# Mutating a nanobody against a bacterial metallopeptidase family protein

The target is a bacterial protein of the metallopeptidase family, possibly a single domain of it.

Target sequence: MIEMERATFERLVQRALDSLPEEFAERLENVAVVLEDEPDLEDLREMGLDPLTEADELLGLYKGVPLIEREGTLSDLPDHIAIYMGPILRTCRSPKEVAREVRKTVIHEIGHHFGLSDEEMPY

The binder is a nanobody of 115 residues, numbered sequentially rather than by an antibody scheme.

Starting sequence: QLQLVESGGGLVQAGGSMRLSCAASRNSIFFFMGWHRQAPGKQRELVAKILFGTINYADSVKGRFTISRDNTKNTVYLQMNSLKVEDTAVYYCAAFDPKDFELYWGQGTQVTVSS

The two are predicted to dock like this:
């Protein structure tokens, strides 16, 4: 478990995102990355996770607006990836591990958005 | 460390076809695999890519070039048809290795299209 201020965590998240190859940039152009302290109960329930024993298993979550809710003349609304600060800091032991975990989490959630299963991803 | 080795380049007449191959030193789920090219005196530009299973092409090659991969042989291909003199460049393969979060490049293969 690592202790850090939110402002420091935010800077590490930004550095991790900036370190991703340019070839990933188009997948992130319409996707906001936001920080949340903890997953809420509905997110855990939708993922089939026990809030009492498995909350730290949810490090991030891709959240999108369903296409049926969009009007035909509107530009696509931004999807977002939530990065959960509490779970990440509890499972990491250094700022380098935090940066690695954020990169892993972002890539993992983008993979799910494009239809990859957990088994189809290396992490 | 991942190694990428391009092959298949050479001299070809305008209107002709050529297939480039890029062999990776290990089989992996590469979220990104792609082809770039650099003509003399120009900046390297994307030609074709596979990113999270979605294929994209530069406008200048759409309808003429096809990217594909064979996961059983750790290989990505670029089929180039209806070649133009403007396609003359060194072609580079790239892949993002999710195991170390690094983008790897091959050494390049020369494609020369003569009129």
């Amino acid at each position: 478990m690592i202790e850090m201020e939110r402002a420091t965590f935010e800077r590490l998240v930004q550095r991790a995102l900036d370190s991703l190859p340019e070839e990933f940039a188009e997948r992130l152009e319409n996707v906001a990355v936001v920080l949340e302290d903890e997953p809420d109960l509905e997110d855990l329930r939708e993922m089939g996770l026990d809030p009492l024993t498995e909350a730290d298993e949810l490090l991030g979550l891709y959240k999108g607006v369903p296409l049926i809710e969009r009007e035909g003349t509107l530009s696509d609304l931004p999807d977002h990836i939530a990065i959960y600060m509490g779970p990440i800091l509890r499972t990491c032991r250094s700022p380098k591990e935090v940066a690695r975990e954020v990169r892993k989490t972002v890539i993992h959630e983008i993979g799910h958005h494009f239809g990859l299963s957990d088994e189809e991803m290396p992490y | 460390q991942l190694q990428l080795v391009e092959s298949g380049g050479g001299l070809v007449q305008a209107g002709g076809s050529m297939r480039l191959s890029c062999a990776a030193s290990r089989n992996s789920i590469f979220f990104f695999m792609g082809w770039h090219r650099q003509a003399p005196g120009k900046q390297r530009e994307l030609v074709a890519k596979i990113l999270f299973g979605t294929i994209n092409y530069a406008d200048s090659v759409k309808g003429r070039f096809t990217i594909s991969r064979d996961n059983t042989k750790n290989t990505v291909y670029l089929q180039m048809n209806s070649l133009k003199v403007e396609d003359t460049a060194v072609y580079y393969c790239a892949a993002f290795d999710p195991k170390d979060f690094e983008l790897y490049w091959g050494q390049g293969t020369q494609v020369t299209v003569s009129s």

The target site combines helices and loops. Its nonpolar residues include Pro21, Phe24, Ile107, Phe114, Leu116 and Pro122, alongside acidic Glu23 and Glu26 and basic Arg27, Arg100, Arg103 and Lys104.

All structures and binding changes here are computed, not measured. Each mutant is made from, and compared with, the best design so far, called the template.

## T54V

The model suggests that T54V raises affinity for the target. This CDR2 position lies against target Arg27 both before and after its hydroxyl becomes a methyl group. Elsewhere, the backbone of binder Lys99 gains a hydrogen bond to target Arg100, which may contribute. This mutant becomes the template.

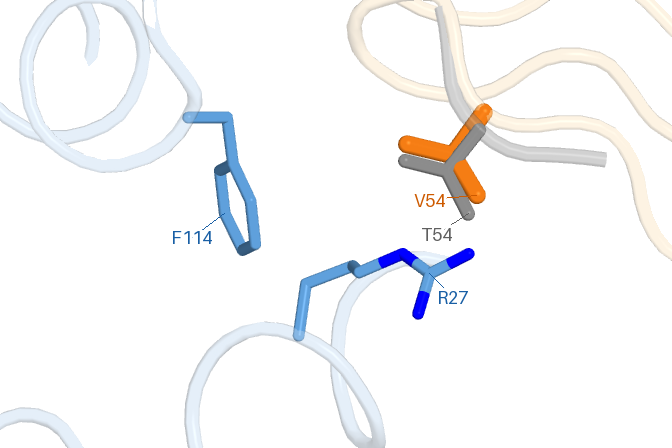
T54V near target Arg27 and Phe114, with the old side chain gray, the new one orange and target residues blue. The close-ups each come from a single predicted structure, whose polar contacts are dashed; only those that persist from model to model count as bonds in the text.

## F31P

Let's talk about F31P, which is predicted to help binding. In CDR1, Phe31 touches target Ile107, Leu116, Met121 and Pro122, whereas proline keeps only Pro122. Binder Val54 also loses target Arg27, but binder Leu51 now reaches target Phe114, and binder Phe52 reaches target Leu116. Removing the bulky ring may let CDR2 settle onto the nonpolar surface. F31P is carried forward.

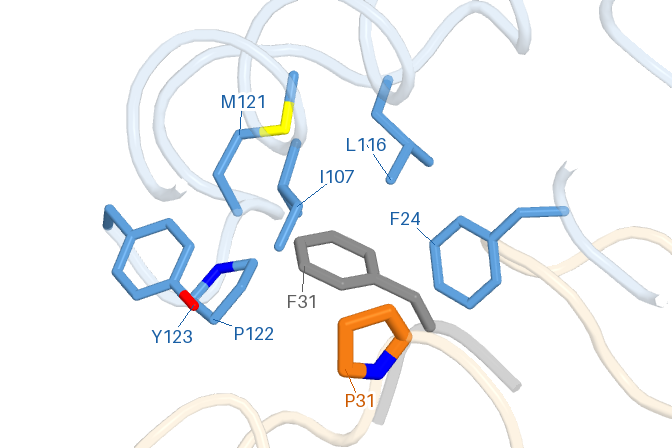
F31P with target Ile107, Leu116, Met121 and Pro122.

## P98L/K99S

In this binder, P98L/K99S sharply reduces predicted binding. In the template's CDR3, Pro98 rests on target Pro122 and Tyr123, and backbone hydrogen bonds join Pro98 to target Tyr123 and Lys99 to target Arg100. The mutant cannot be placed reliably on the target. Losing proline's rigidity may loosen the loop, although the two mutations cannot be judged separately.

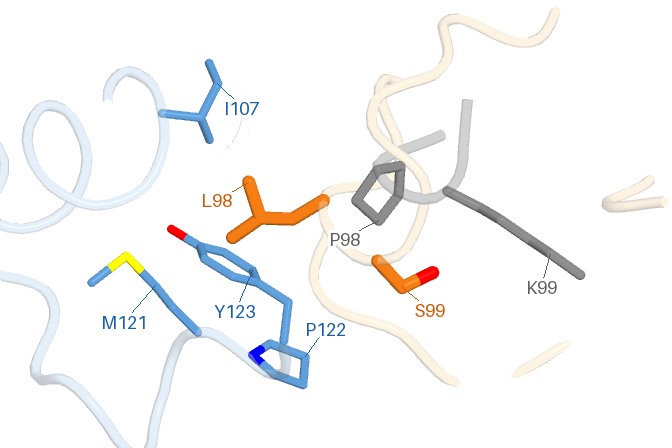
P98L/K99S with target Ile107, Met121, Pro122 and Tyr123.

## F52W

If F52W is made, the binder is expected to bind far worse. Phe52 of CDR2 occupies a hydrophobic pocket formed by target Phe24, Ile107, Ile110, Gly111, Phe114 and Leu116. Tryptophan yields no dependable complex, perhaps because its larger double ring does not fit.

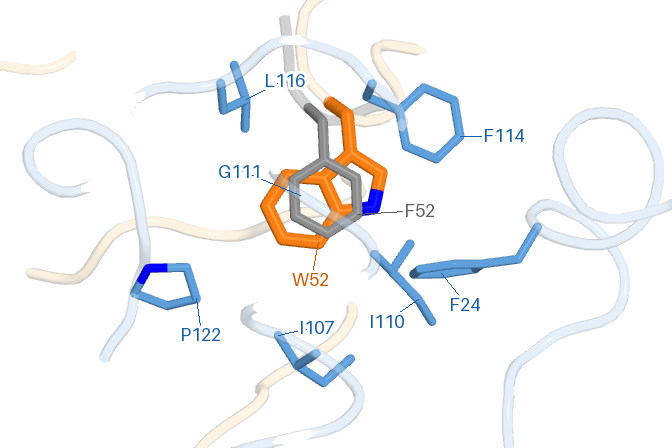
F52W among target Phe24, Ile107, Ile110, Gly111, Phe114 and Leu116.

## L51H/N56H

For L51H/N56H, the computed verdict is strongly detrimental. In CDR2, Leu51 contacts target Phe24, Arg27 and Phe114, while Asn56 hydrogen-bonds to that same arginine. With both histidines, the binding mode is uncertain. A polar ring plausibly suits the two phenylalanines less than leucine does, but either mutation could be responsible.

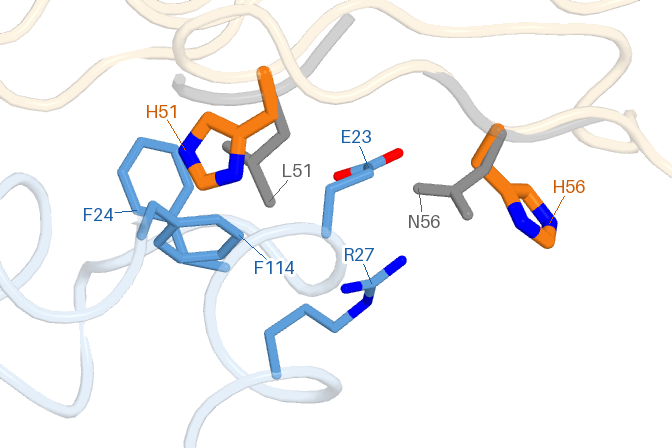
L51H/N56H laid onto the template's pose, with target Glu23, Phe24, Arg27 and Phe114.

## F32H

When F32H is introduced, the modelled complex is much weaker. Phe32 of CDR1 lies against target Glu23 and Phe24, and no convincing arrangement emerges with histidine there. Its ring is smaller and more polar, so it probably covers this surface less well.

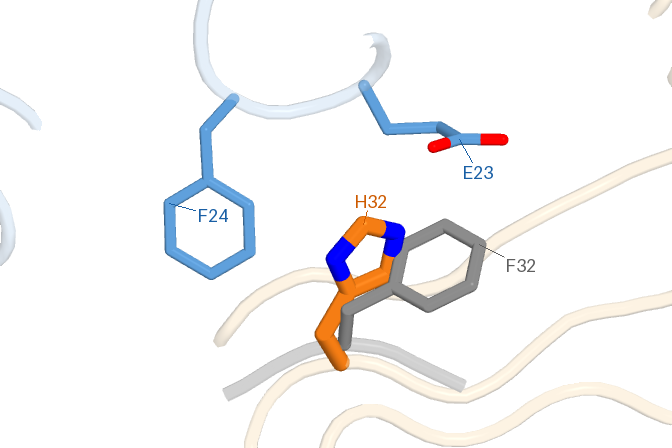
F32H superimposed on the template's pose, beside target Glu23 and Phe24.

## V54T/K99E

The model suggests that V54T/K99E leaves affinity far higher than before. In CDR3, Glu99 keeps the backbone hydrogen bond to target Arg100 and adds a salt bridge with it. Binder position 54 returns to threonine and still touches target Phe114, while binder Asn56 loses its hydrogen bond to target Arg27.

Replacing a positive charge with a negative one beside an arginine is the likeliest explanation, though K99E is not tested alone. Both mutations enter the template.

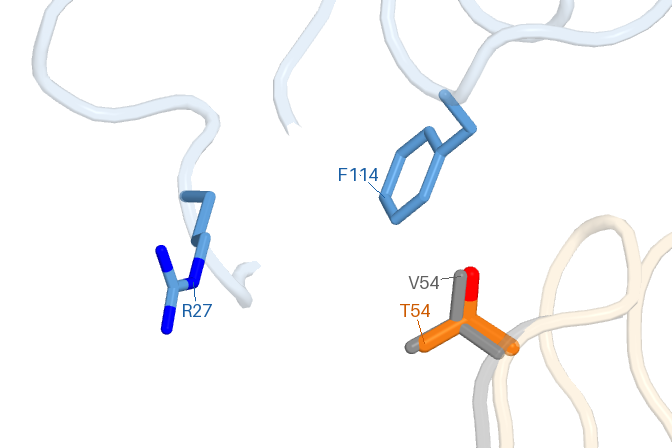
The V54T mutation of this pair, with target Arg27 and Phe114.

## L103E

Now consider L103E, which is predicted to hurt binding badly. This CDR3 position still touches target Pro21, but glutamate puts a negative charge near target Glu23, and repulsion is the probable cost. Despite some new packing elsewhere, binder Lys49 loses its hydrogen bond to the Glu23 backbone, and binder Ile29 and Pro98 part from target Met121 and Pro122, respectively.

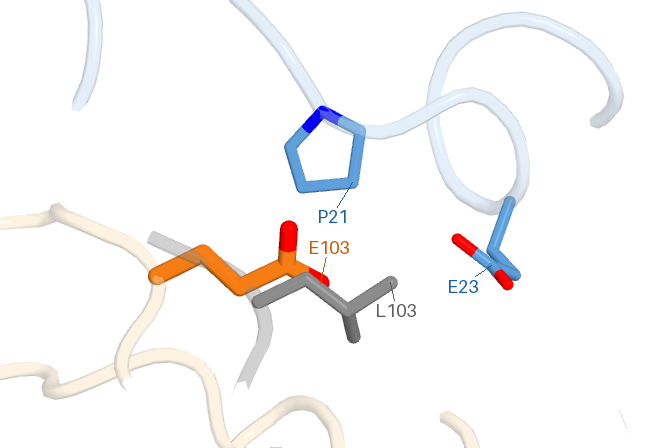
L103E beside target Pro21 and Glu23.

## F32Y

In this binder, F32Y leaves predicted binding about the same. Tyrosine covers target Glu23 and Phe24 as phenylalanine does, although framework His36 of the binder loses its hydrogen bond to Glu23. The shared six-membered ring appears to be what matters. The template keeps Phe32.

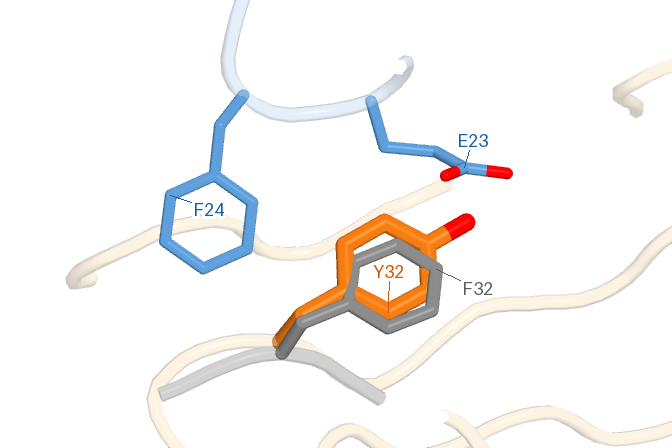
F32Y against target Glu23 and Phe24.

## L51V

With L51V, the nanobody is expected to bind worse. Valine retains target Phe114 but loses Phe24, presumably because it is too short to span both. Binder Asn56 regains its hydrogen bond to target Arg27, but binder His36 loses its bond to target Glu23, and binder Leu103 leaves target Pro21.

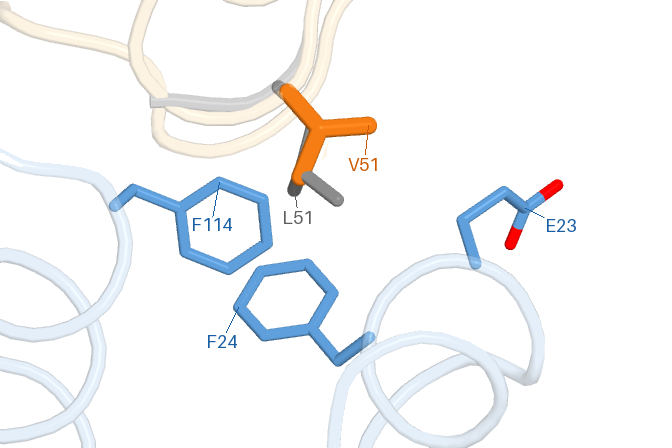
L51V with target Glu23, Phe24 and Phe114.

## F101M

The computed verdict on F101M is severely detrimental. Phe101 of CDR3 lies across target Arg100, Arg103, Lys104 and Ile107, while methionine reaches only Lys104. Binder Ile29, Lys49 and Pro98 also lose contacts. Arginine and lysine have long hydrocarbon stems, which a broad ring probably covers better than a flexible chain.

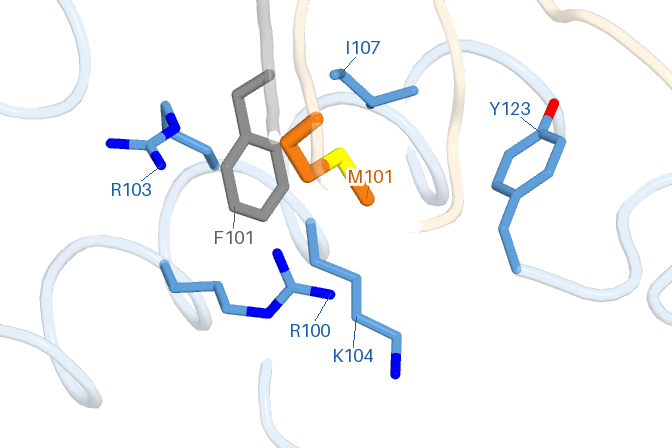
F101M with target Arg100, Arg103, Lys104 and Ile107.

## T54G

When T54G is introduced, the predicted complex is far weaker. Threonine leans on target Phe114, whereas glycine makes no lasting contact. Lost packing and a more flexible CDR2 backbone may both contribute.

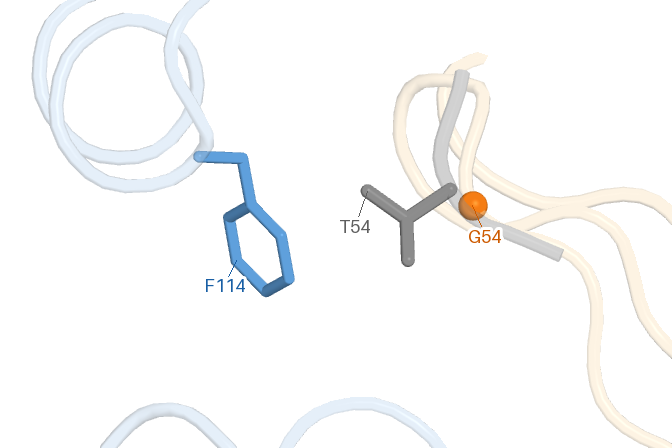
T54G beside target Phe114.

## F32N

The model suggests that F32N leaves affinity much lower. The ring facing target Glu23 and Phe24 gives way to a small amide, and the binder has no well-defined placement. Together with histidine and tyrosine, this points to a need for a large, mostly nonpolar ring.

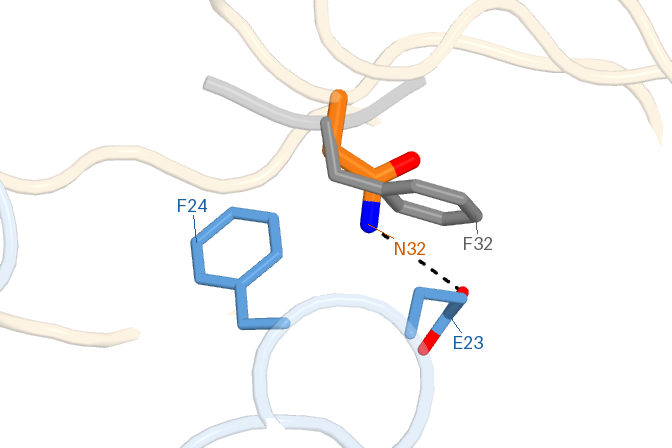
F32N with target Glu23 and Phe24.

## F101E

Let's turn to F101E, which greatly hurts modelled binding. Glutamate might seem a match for target Arg100, Arg103 and Lys104, yet no reliable complex results. As with methionine, the likely loss is the ring's packing along these side chains and target Ile107, which charge apparently cannot replace.

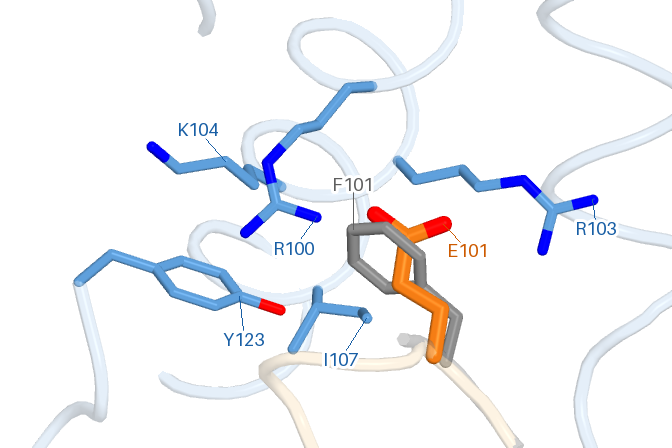
F101E laid onto the template's pose, with target Arg100, Arg103, Lys104 and Ile107.

## S28L/T54I

In this binder, S28L/T54I strongly reduces predicted binding. Position 28 in CDR1 has no stable target contact before or after, and Ile54 still meets target Phe114, so local contacts do not explain the result. Elsewhere, binder Phe101 gains target Ala16, Ser19 and Leu20, while binder Ile29 and Pro98 lose contacts along target Glu120 to Pro122. The binder may have shifted, but neither mutation can be singled out.

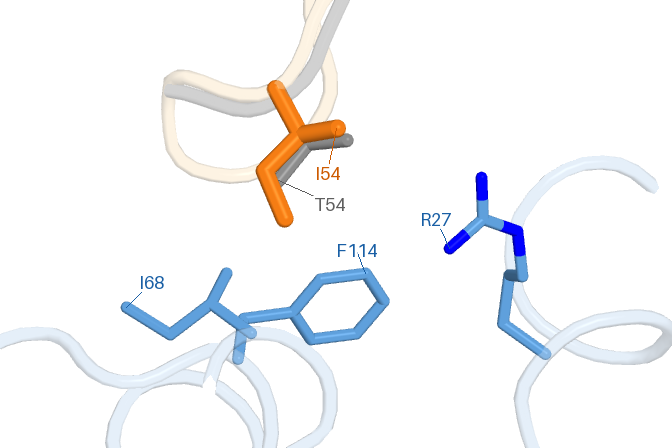
The T54I mutation of this pair, with target Arg27, Ile68 and Phe114.

## F52N

If F52N is made, binding is expected to be far worse. The model finds no trustworthy fit, and small, polar asparagine would probably leave the pocket around target Phe24, Ile107 and Phe114 underfilled. Given the tryptophan result, both size and hydrophobicity seem to matter.

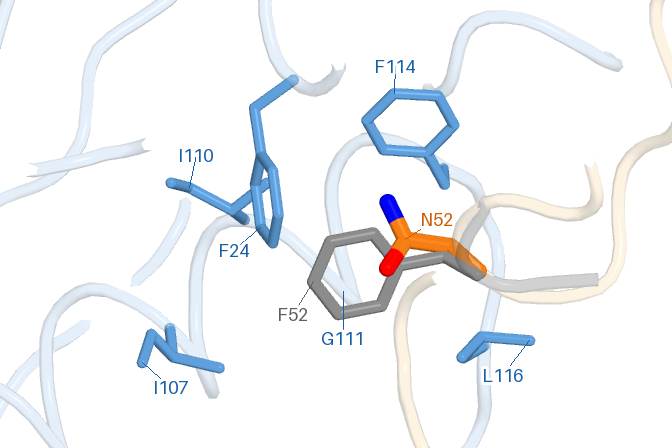
F52N superimposed on the template's pose, among target Phe24, Ile107, Ile110, Phe114 and Leu116.

## T54V/P98S

For T54V/P98S, the model's verdict is highly detrimental. Val54 keeps the contact with target Phe114, but Ser98 only grazes target Pro122 and Tyr123. Binder Glu99 loses its salt bridge to target Arg100, and binder Ile29 loses target Glu120 and Met121. Since T54V is favorable in the starting design, suspicion falls on P98S, although it is not isolated.

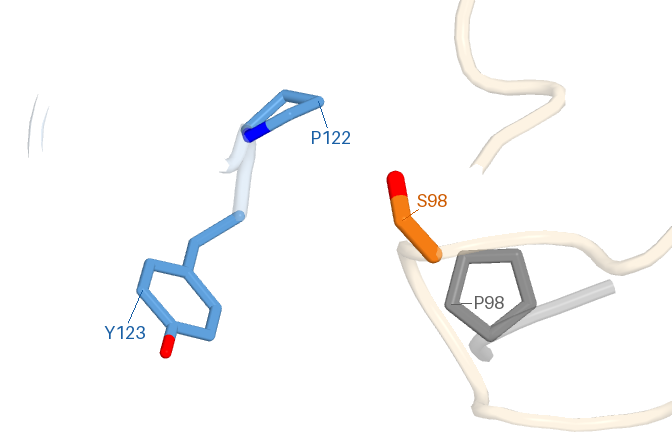
The P98S mutation of this pair, with target Pro122 and Tyr123.

## What this target wants from a binder

The best design is the V54T/K99E mutant, which is predicted to bind far better than the start, with a confidently modelled interface. Because position 54 returns to threonine, its net change is F31P/K99E.

Final sequence: QLQLVESGGGLVQAGGSMRLSCAASRNSIFPFMGWHRQAPGKQRELVAKILFGTINYADSVKGRFTISRDNTKNTVYLQMNSLKVEDTAVYYCAAFDPEDFELYWGQGTQVTVSS

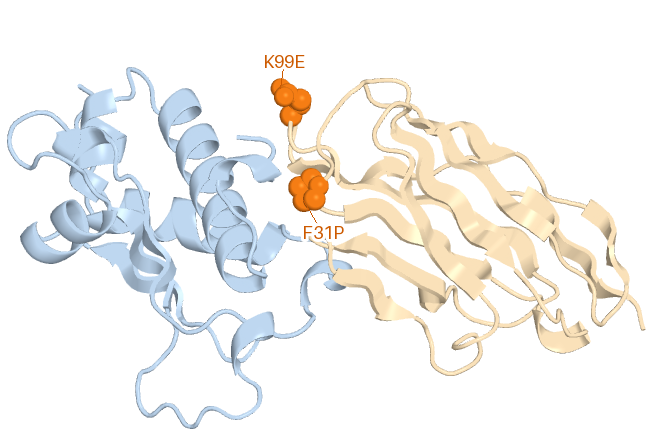
The final complex, with the target pale blue, the binder pale orange and side chains that differ from the start as orange spheres.

The predictions favor an aromatic core on the binder: Phe52 in the hydrophobic pocket, Phe101 along the target's basic helix, and phenylalanine or tyrosine at 32. Binder Phe96 also contacts target Pro21, Phe24 and Ile107, but is untested.

Around this core, they favor leucine at binder position 51, proline over phenylalanine at 31, and probably proline at 98. Position 54 appears to suit a small branched side chain, and glutamate at 99 can pair with target Arg100.

They disfavor enlarging Phe52, replacing the tested core rings with smaller polar or flexible side chains, trimming positions 51 or 54, and placing an acid at binder position 103 near target Glu23. In these models, a complementary charge seems useful where it adds to the hydrophobic packing, and costly where it replaces it.